Biochemist: A methionine on one helix stands out at this site, with all three loops of the starting nanobody against it. The target is a YCII-related domain-containing protein from Pseudomonadota.

Target sequence: MKYLILIYGAESDWADLSPERAAEIMGAYGAYTEKLQAAGVFVAGDELDAVATAKSVRGVGGTQVVDGPFVDTKESLGGYYLIECATEAEALNWAKQAPTMLHGGGVELRPVMVR

Starting nanobody: QVQLVETGGGLVQAGGSLRLSCAASGRTSRPKVMAWFRQAPGTEREFVALIYEFEKGEYADSVKGRFVISRDNDKNMAYLQMNSLKSEDTAIYYCGAQLSFMGGLPGSPGGVDYWGQGTQVTVSS

Here is the predicted structure of the unmutated complex.
């Protein structure tokens, strides 16, 4: 079964990090990624570009293109993982290990529909 | 895609200095990490130094105090100043770029998204 781990945070909190703190966060995410890979549950994952680069497309036929994220909130989507594991309990355990506490924000665990 | 091109390699006497440069060409976002690795014949590629986007450098123990890494974020350039060179420093030096903190541990070959072709550094006694 596949699950998205959607990483949210405030970009302003990231912009003010000390070099030491930023290195700690990068190391924590690198270690987390390697742990997912070693456990055989990693399918995909990547960091998204700044929220300012987002475009939202709306309207019938996609005729409205608006700069910015679909939902304008303090905490924006900054990255994702796609994982595959046997149970939701296992997936939730992985989500709890995401190193969001180092920069604030959090993660959303979203199951991918089983067909 | 992205190409990384290393320059500045060559032949130098022990105790001498060289400065390597790595230029990213093509369309790319600013790398989170730029790094140098090296490989001597019959060995695995080994970590030398890395520098984060926020300009903090980290070094392998074997080069601490002798090598200095720096970068120019506006030009997507990384530099490796190599001082007090030893014969053990003889290797092909590779530049690597890591575009995302989610790709693996900084300083791990597995975290590198793009590699350069390498430049030879030869230290003679």
């Amino acid at each position: 079964m596949k699950y998205l781990i959607l990483i949210y945070g405030a970009e302003s909190d990231w912009a003010d990090l000390s070099p030491e703190r930023a290195a700690e966060i990068m190391g924590a995410y690198g270690a987390y990624t390697e742990k997912l890979q070693a456990a055989g549950v990693f399918v995909a994952g990547d960091e998204l570009d700044a929220v300012a680069t987002a475009k939202s497309v709306r309207g019938v036929g996609g005729t409205q293109v608006v700069d910015g994220p679909f939902v304008d909130t303090k905490e924006s989507l900054g990255g994702y993982y796609l994982i595959e594991c046997a149970t939701e309990a296992e997936a939730l355990n992985w989500a709890k290990q995401a190193p969001t506490m180092l920069h604030g924000g959090g993660v959303e665990l979203r199951p991918v529909m089983v067909r | 895609q992205v190409q990384l091109v290393e320059t500045g390699g060559g032949l130098v006497q022990a105790g001498g200095s060289l400065r390597l440069s790595c230029a990213a060409s093509g369309r790319t976002s600013r790398p989170k990490v730029m790094a140098w690795f090296r490989q001597a014949p019959g060995t695995e590629r080994e970590f030398v130094a890395l520098i984060y986007e926020f300009e903090k450098g980290e070094y392998a123990d074997s080069v601490k105090g002798r090598f200095v890494i720096s970068r120019d974020n506006d030009k997507n350039m990384a530099y490796l100043q190599m001082n007090s060179l030893k014969s053990e420093d003889t290797a092909i030096y590779y530049c690597g770029a890591q575009l995302s903190f989610m790709g693996g541990l900084p300083g791990s070959p597995g975290g590198v998204d793009y590699w350069g072709q390498g430049t030879q550094v030869t230290v003679s006694s």

Structural biologist: That is the target's Met26, numbering sequentially along each chain rather than by an antibody scheme. All structures and binding effects here are computed, not measured.

Biochemist: Would changing the binder's Gly104 to Leu, in CDR3, hurt how it sticks?

Structural biologist: Yes, it's predicted to hurt. The glycine only grazes the target's Gly30, Thr33 and Glu34. Leucine adds bulk and restricts the backbone, which this loop may not accommodate, but the candidate has no reliable pose to inspect.

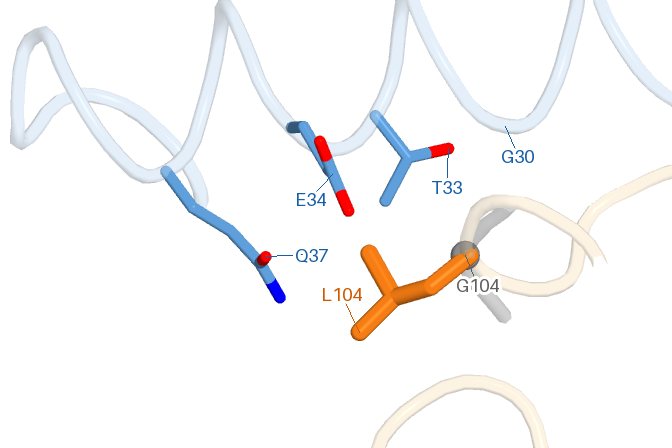
Gly104 to Leu near target Gly30, Thr33, Glu34 and Gln37, with the old side chain gray, the new orange and target residues blue. These views use one predicted model apiece and draw its polar contacts as dashes; a bond that most other predictions lack is treated as absent in the text.

Biochemist: Do Ser100 to Ala and Phe101 to Ile together weaken or strengthen the association?

Structural biologist: They weaken it in the prediction. Ser100 hydrogen-bonds to the target's Asp46, and Phe101 rests against its Met26, Tyr29 and Glu47. The pair removes a hydroxyl and an aromatic ring, but with the placement uncertain I can't blame either.

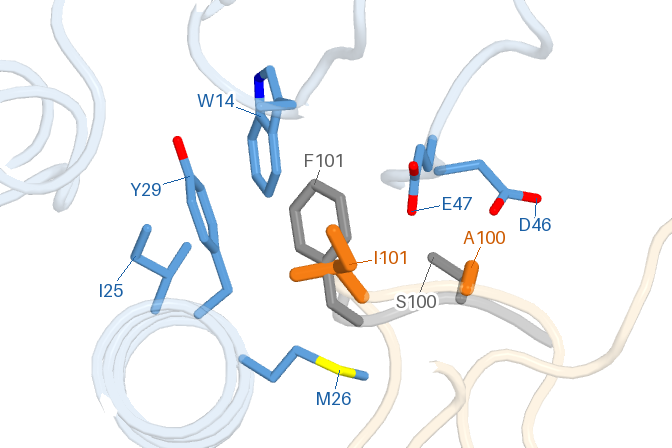
Ser100 to Ala and Phe101 to Ile near target Met26, Tyr29, Asp46 and Glu47.

Biochemist: Is Phe101 to Ile with Gly104 to Leu predicted to be a stronger binder than the starting design?

Structural biologist: No, it's predicted to be weaker, with no clear pose. Leu104 already fares worse alone, so this says little about isoleucine.

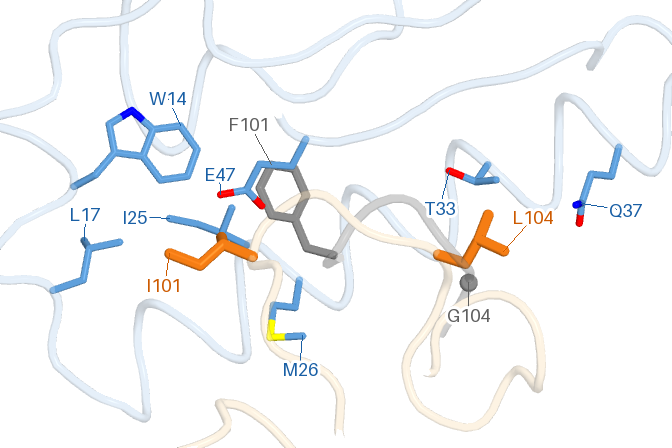
Phe101 to Ile and Gly104 to Leu near target Ile25, Met26, Thr33 and Gln37.

Biochemist: Is Tyr52 to Pro, in CDR2, something I'd regret ordering?

Structural biologist: Probably; predicted binding gets much worse. The tyrosine covers the target's Ala23 and Met26. Proline removes that ring and may distort the backbone, and no dependable pose emerges.

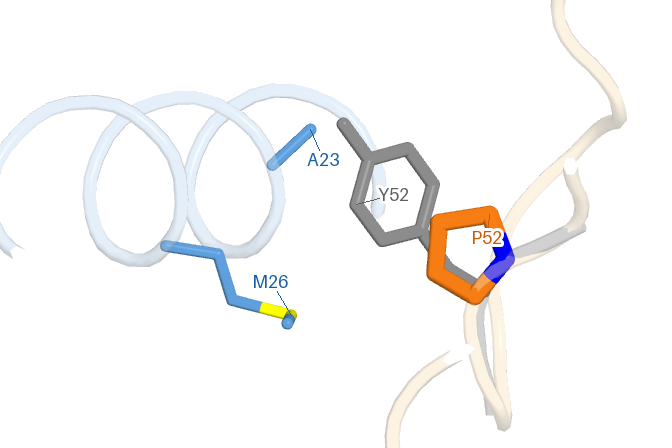
Tyr52 to Pro overlaid on the earlier pose, beside target Ala23 and Met26.

Biochemist: Is weaker binding predicted for Tyr52 to Val with Leu105 to Val?

Structural biologist: Yes, far weaker binding is predicted. Leu105, in CDR3, lies along the target's helix at Gly27, Gly30, Ala31 and Glu34. Two shorter side chains may fail to reach their partners, though the model can't place this candidate with confidence.

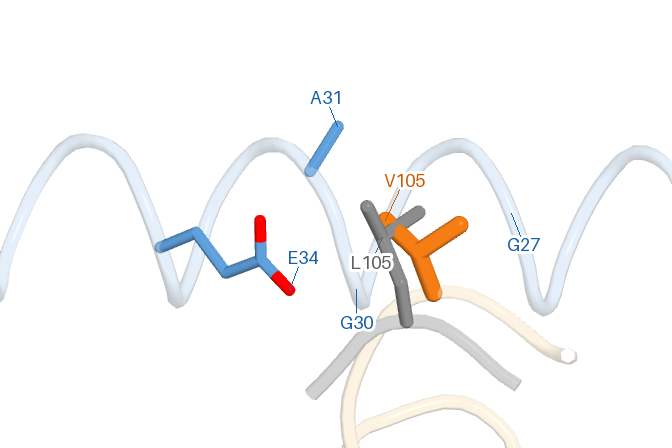
Leu105 to Val beside target Gly27, Gly30, Ala31 and Glu34.

Biochemist: Would Gln98 to Arg with Phe101 to Ile, both in CDR3, hurt?

Structural biologist: No, they should help greatly, and this becomes the current lead. Gln98 has no steady contact, whereas arginine's long side chain reaches the target's Met26. Ile101 meets the target's Trp14, Ile25 and Tyr29, a hydrophobic patch suited to it, and its backbone hydrogen-bonds to Glu47.

The pose shifts too. The binder's Arg27 gains a salt bridge to target Asp49, its Lys32 loses one to target Glu47, and its Tyr52 leaves Met26. Ile101 appears in two earlier losing pairs, so Arg98 may matter, but neither substitution is isolated.

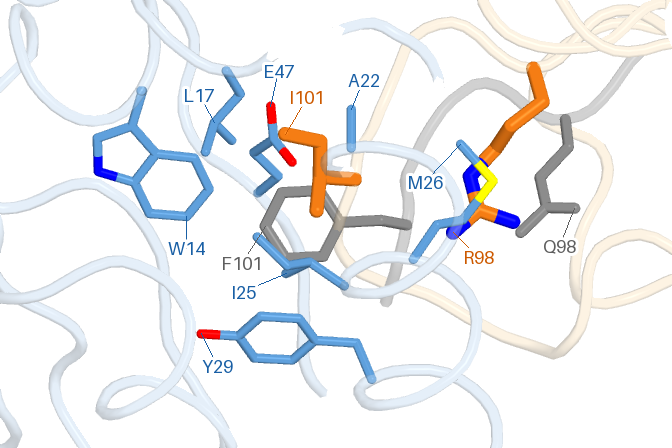
Gln98 to Arg and Phe101 to Ile near target Trp14, Ile25, Met26, Tyr29 and Glu47.

Biochemist: Does Ser100 to Gly weaken or strengthen the association?

Structural biologist: Neither, by prediction, so the lead stands. Serine now rests against the target's Glu47, while glycine just brushes Glu47 and Met26. The hydroxyl seems dispensable in this pose.

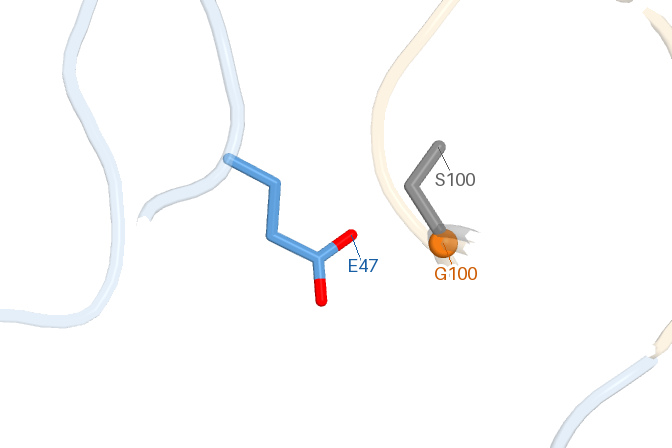
Ser100 to Gly beside target Glu47.

Biochemist: Is Ser100 to Asp with Gly103 to Gln expected to be stronger than the current lead?

Structural biologist: No, it's predicted to be far weaker, without a trustworthy pose. Aspartate would put negative charge beside the target's Asp46 and Glu47. Gly103's backbone hydrogen-bonds to the target's Gly30 and Thr33, a close approach that a side chain could obstruct. Either might be responsible.

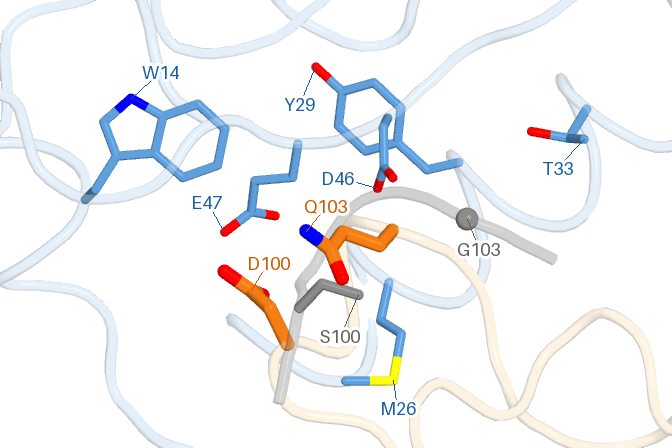
Ser100 to Asp and Gly103 to Gln overlaid on the earlier pose, near target Tyr29, Thr33, Asp46 and Glu47.

Biochemist: Would I regret ordering Tyr52 to Ala with Arg98 to Phe?

Structural biologist: Probably; expected binding falls sharply, and the placement is unresolved. Alanine gives up the ring lying on the target's Ala23, while phenylalanine puts a rigid ring where flexible arginine meets its Met26. I can't separate those costs.

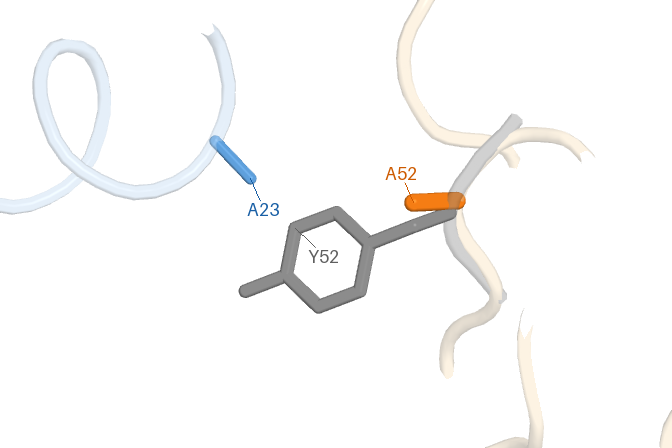
Tyr52 to Ala overlaid on the earlier pose, beside target Ala23.

Biochemist: Would one expect Leu105 to Arg to bind less well?

Structural biologist: No, comparable binding is expected, and Leu105 stays. Arginine keeps leucine's contacts with the target's Gly30 and Glu34, adds Ala31 and forms a salt bridge to Glu34. Perhaps the cost of shedding water offsets that attraction.

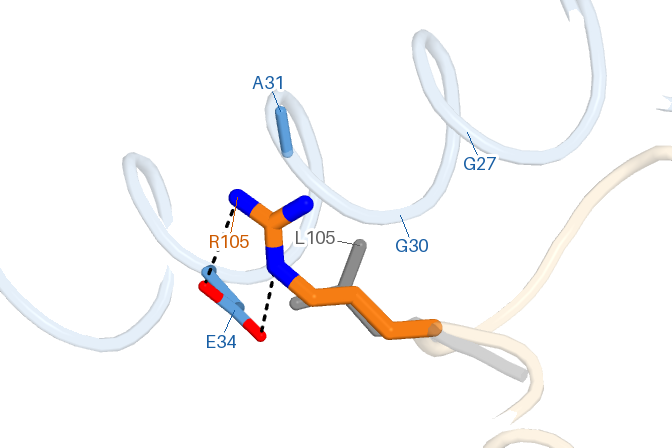
Leu105 to Arg beside target Gly30, Ala31 and Glu34.

Biochemist: Would Ser100 to Ala on its own hurt?

Structural biologist: No, it should help, and it joins the current lead. Both residues sit against the target's Glu47, so the contacts don't explain the gain. Alanine may keep packing that glycine lacks without carrying an unpartnered hydroxyl. Its earlier loss comes in a design without Arg98.

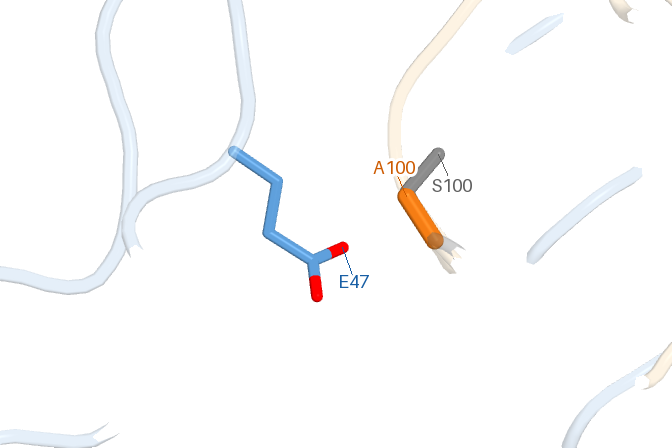
Ser100 to Ala beside target Glu47.

Biochemist: Does Glu53 to Trp, in CDR2, with Arg98 to Val weaken or strengthen the association?

Structural biologist: It weakens it greatly in the model. Position 53 moves from the target's Pro19 to its Ala22, the binder's Phe54 loses target Glu20, and short Val98 hardly reaches Met26. The binder's Tyr52 and Ile101 pick up Met26, apparently without compensating. Either substitution could drive the loss.

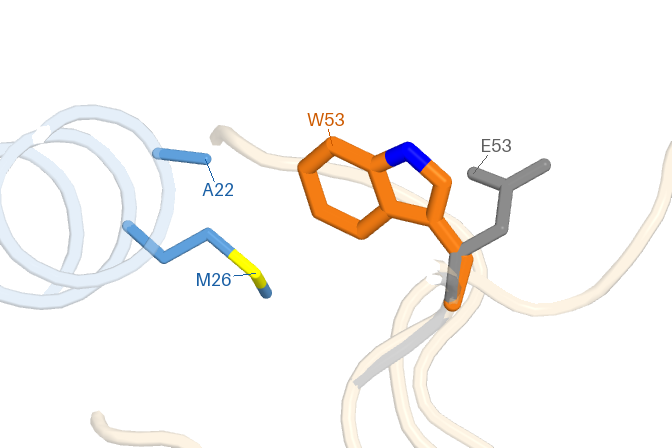
Glu53 to Trp near target Ala22 and Met26, with the old binder overlaid on the new pose.

Biochemist: Is Ala100 to Ile with Ile101 to Thr predicted to be a stronger binder?

Structural biologist: No, the prediction is far weaker, with no settled pose. A branched residue at 100 may crowd the target's Glu47, and threonine brings a polar group to where Ile101 touches the target's Ile25 and Tyr29.

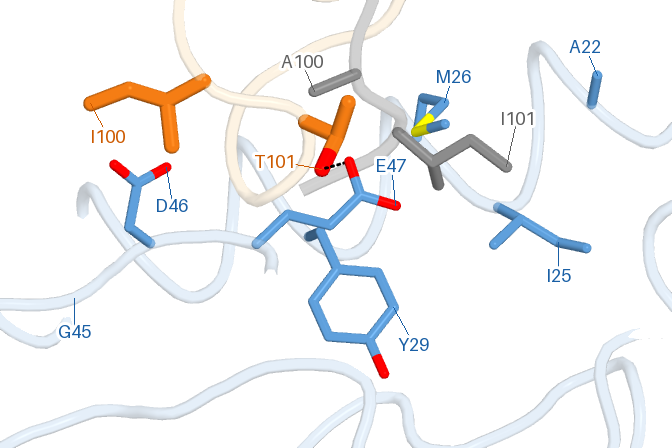
Ala100 to Ile and Ile101 to Thr near target Ile25, Tyr29 and Glu47.

Biochemist: And would I regret Phe54 to Tyr with Gly103 to Asn?

Structural biologist: Probably; computed binding is much worse and the pose doubtful. Phe54, in CDR2, lies on the target's Pro19, Glu20 and Ala23, where a hydroxyl might not fit. Replacing Gly103 again accompanies a large loss, which suggests tight space, though it never changes alone.

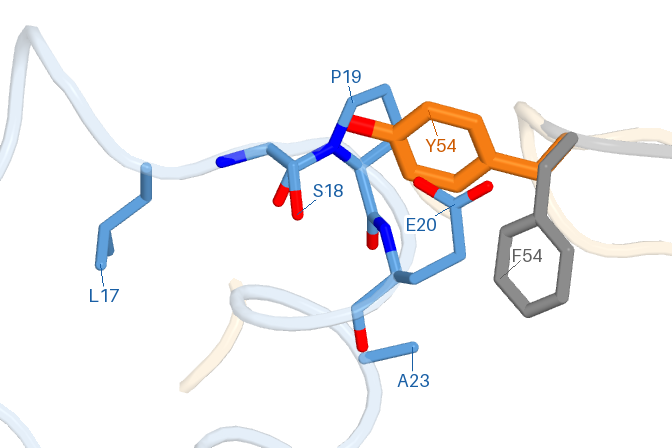
Phe54 to Tyr overlaid on the earlier pose, near target Pro19, Glu20 and Ala23.

Biochemist: Is weaker binding predicted for Gly104 to Leu with Leu105 to Pro?

Structural biologist: No, better binding is predicted, and both enter the current lead. Where glycine only skims the target's Gly30, Leu104 lies against its Thr33 and Gln37. Pro105 keeps the contact with target Gly30 and adds Glu34, while the binder's Ile101 gains Met26. Since Leu104 loses in the starting design, proline or the earlier substitutions may shape the loop to accept it.

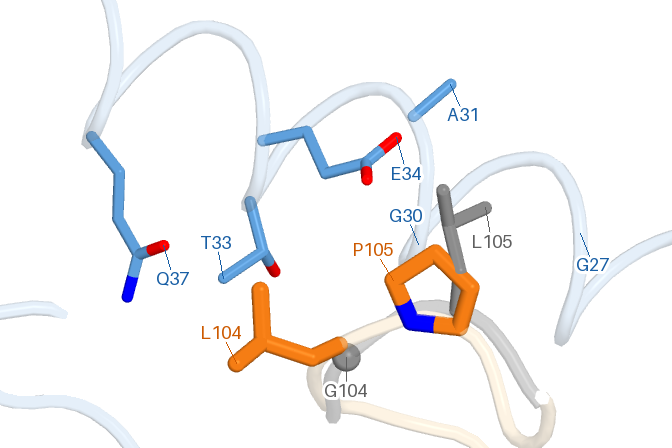
Gly104 to Leu and Leu105 to Pro near target Gly30, Thr33, Glu34 and Gln37.

Biochemist: Would Met102 to Glu with Leu104 to Gln, both in CDR3, hurt?

Structural biologist: Yes, they're predicted to hurt badly, leaving no credible pose. Met102 nestles among the target's Ile7, Tyr29, Asp46, Glu47, Gly79 and Tyr81, mostly strand residues. Glutamate would likely bury a charge beside two acids, and glutamine makes the contact with target Thr33 and Gln37 more polar. Their shares are unknown.

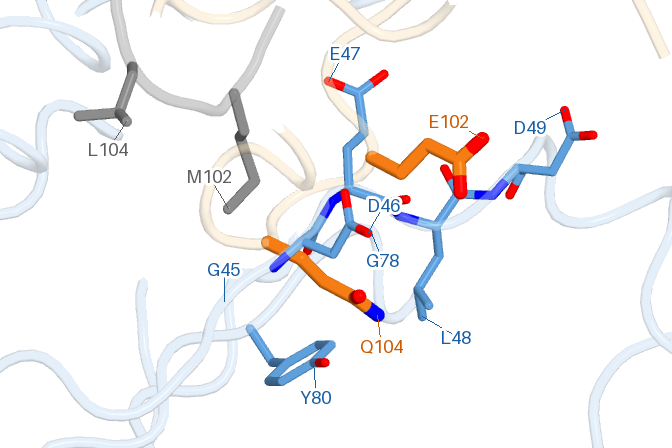
Met102 to Glu and Leu104 to Gln overlaid on the earlier pose, with target Asp46, Glu47 and Tyr80.

Biochemist: Does Tyr52 to Trp with Arg98 to Tyr weaken or strengthen the association?

Structural biologist: It weakens the predicted association greatly. Trp52 keeps the target's Ala23 and adds Met26, which Tyr98 also touches. But the backbone hydrogen bond between binder Gly103 and target Gly30 disappears, so the added bulk may nudge CDR3 out of place.

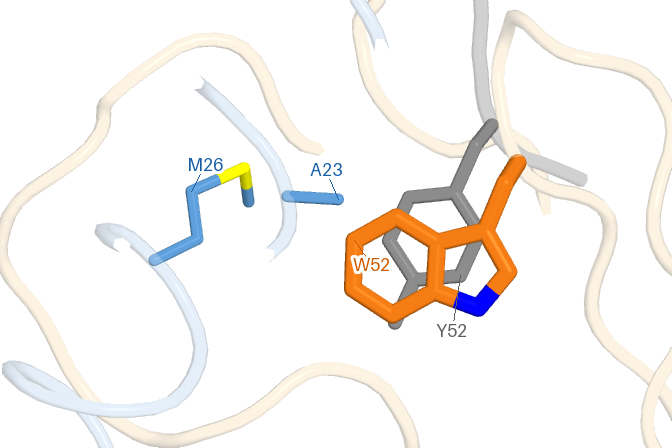
Tyr52 to Trp beside target Ala23 and Met26.

Biochemist: Which design comes out best overall?

Structural biologist: The one carrying Gln98 to Arg, Ser100 to Ala, Phe101 to Ile, Gly104 to Leu and Leu105 to Pro. It's predicted to bind far better than the start, with a confidently modelled interface.

Final nanobody: QVQLVETGGGLVQAGGSLRLSCAASGRTSRPKVMAWFRQAPGTEREFVALIYEFEKGEYADSVKGRFVISRDNDKNMAYLQMNSLKSEDTAIYYCGARLAIMGLPPGSPGGVDYWGQGTQVTVSS

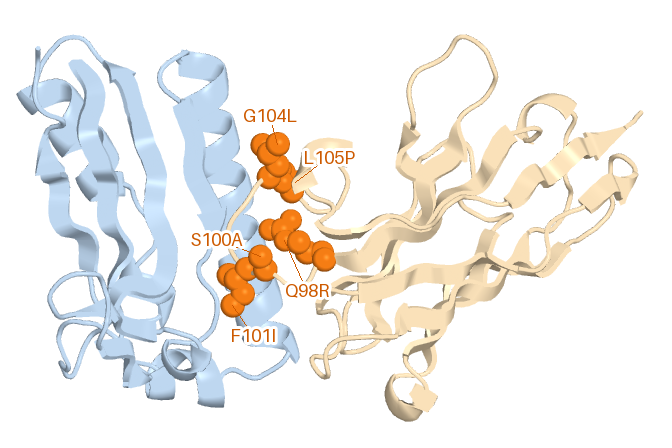
The final complex, with the target pale blue, the binder pale orange and side chains that differ from the start as orange spheres.

Biochemist: So what does this target want from a binder?

Structural biologist: The predictions favor a close-fitting CDR3. That means long, flexible Arg98 on the target's Met26, small Ala100 by its Glu47, hydrophobic Ile101 against its Trp14, Ile25 and Met26, and Met102 reaching its strands. Gly103 lets the backbone bond to the target's helix, with Leu104 and Pro105 together lying along it. In CDR2, they favor keeping Tyr52 and Phe54 over the target's Pro19 and Ala23.

They argue against acids at binder positions 100 and 102, polar replacements at 101 and 104, bulk at 100 or 103, and replacing Tyr52 or Arg98. Most of those warnings rest on paired substitutions, so blame on any single position remains an inference.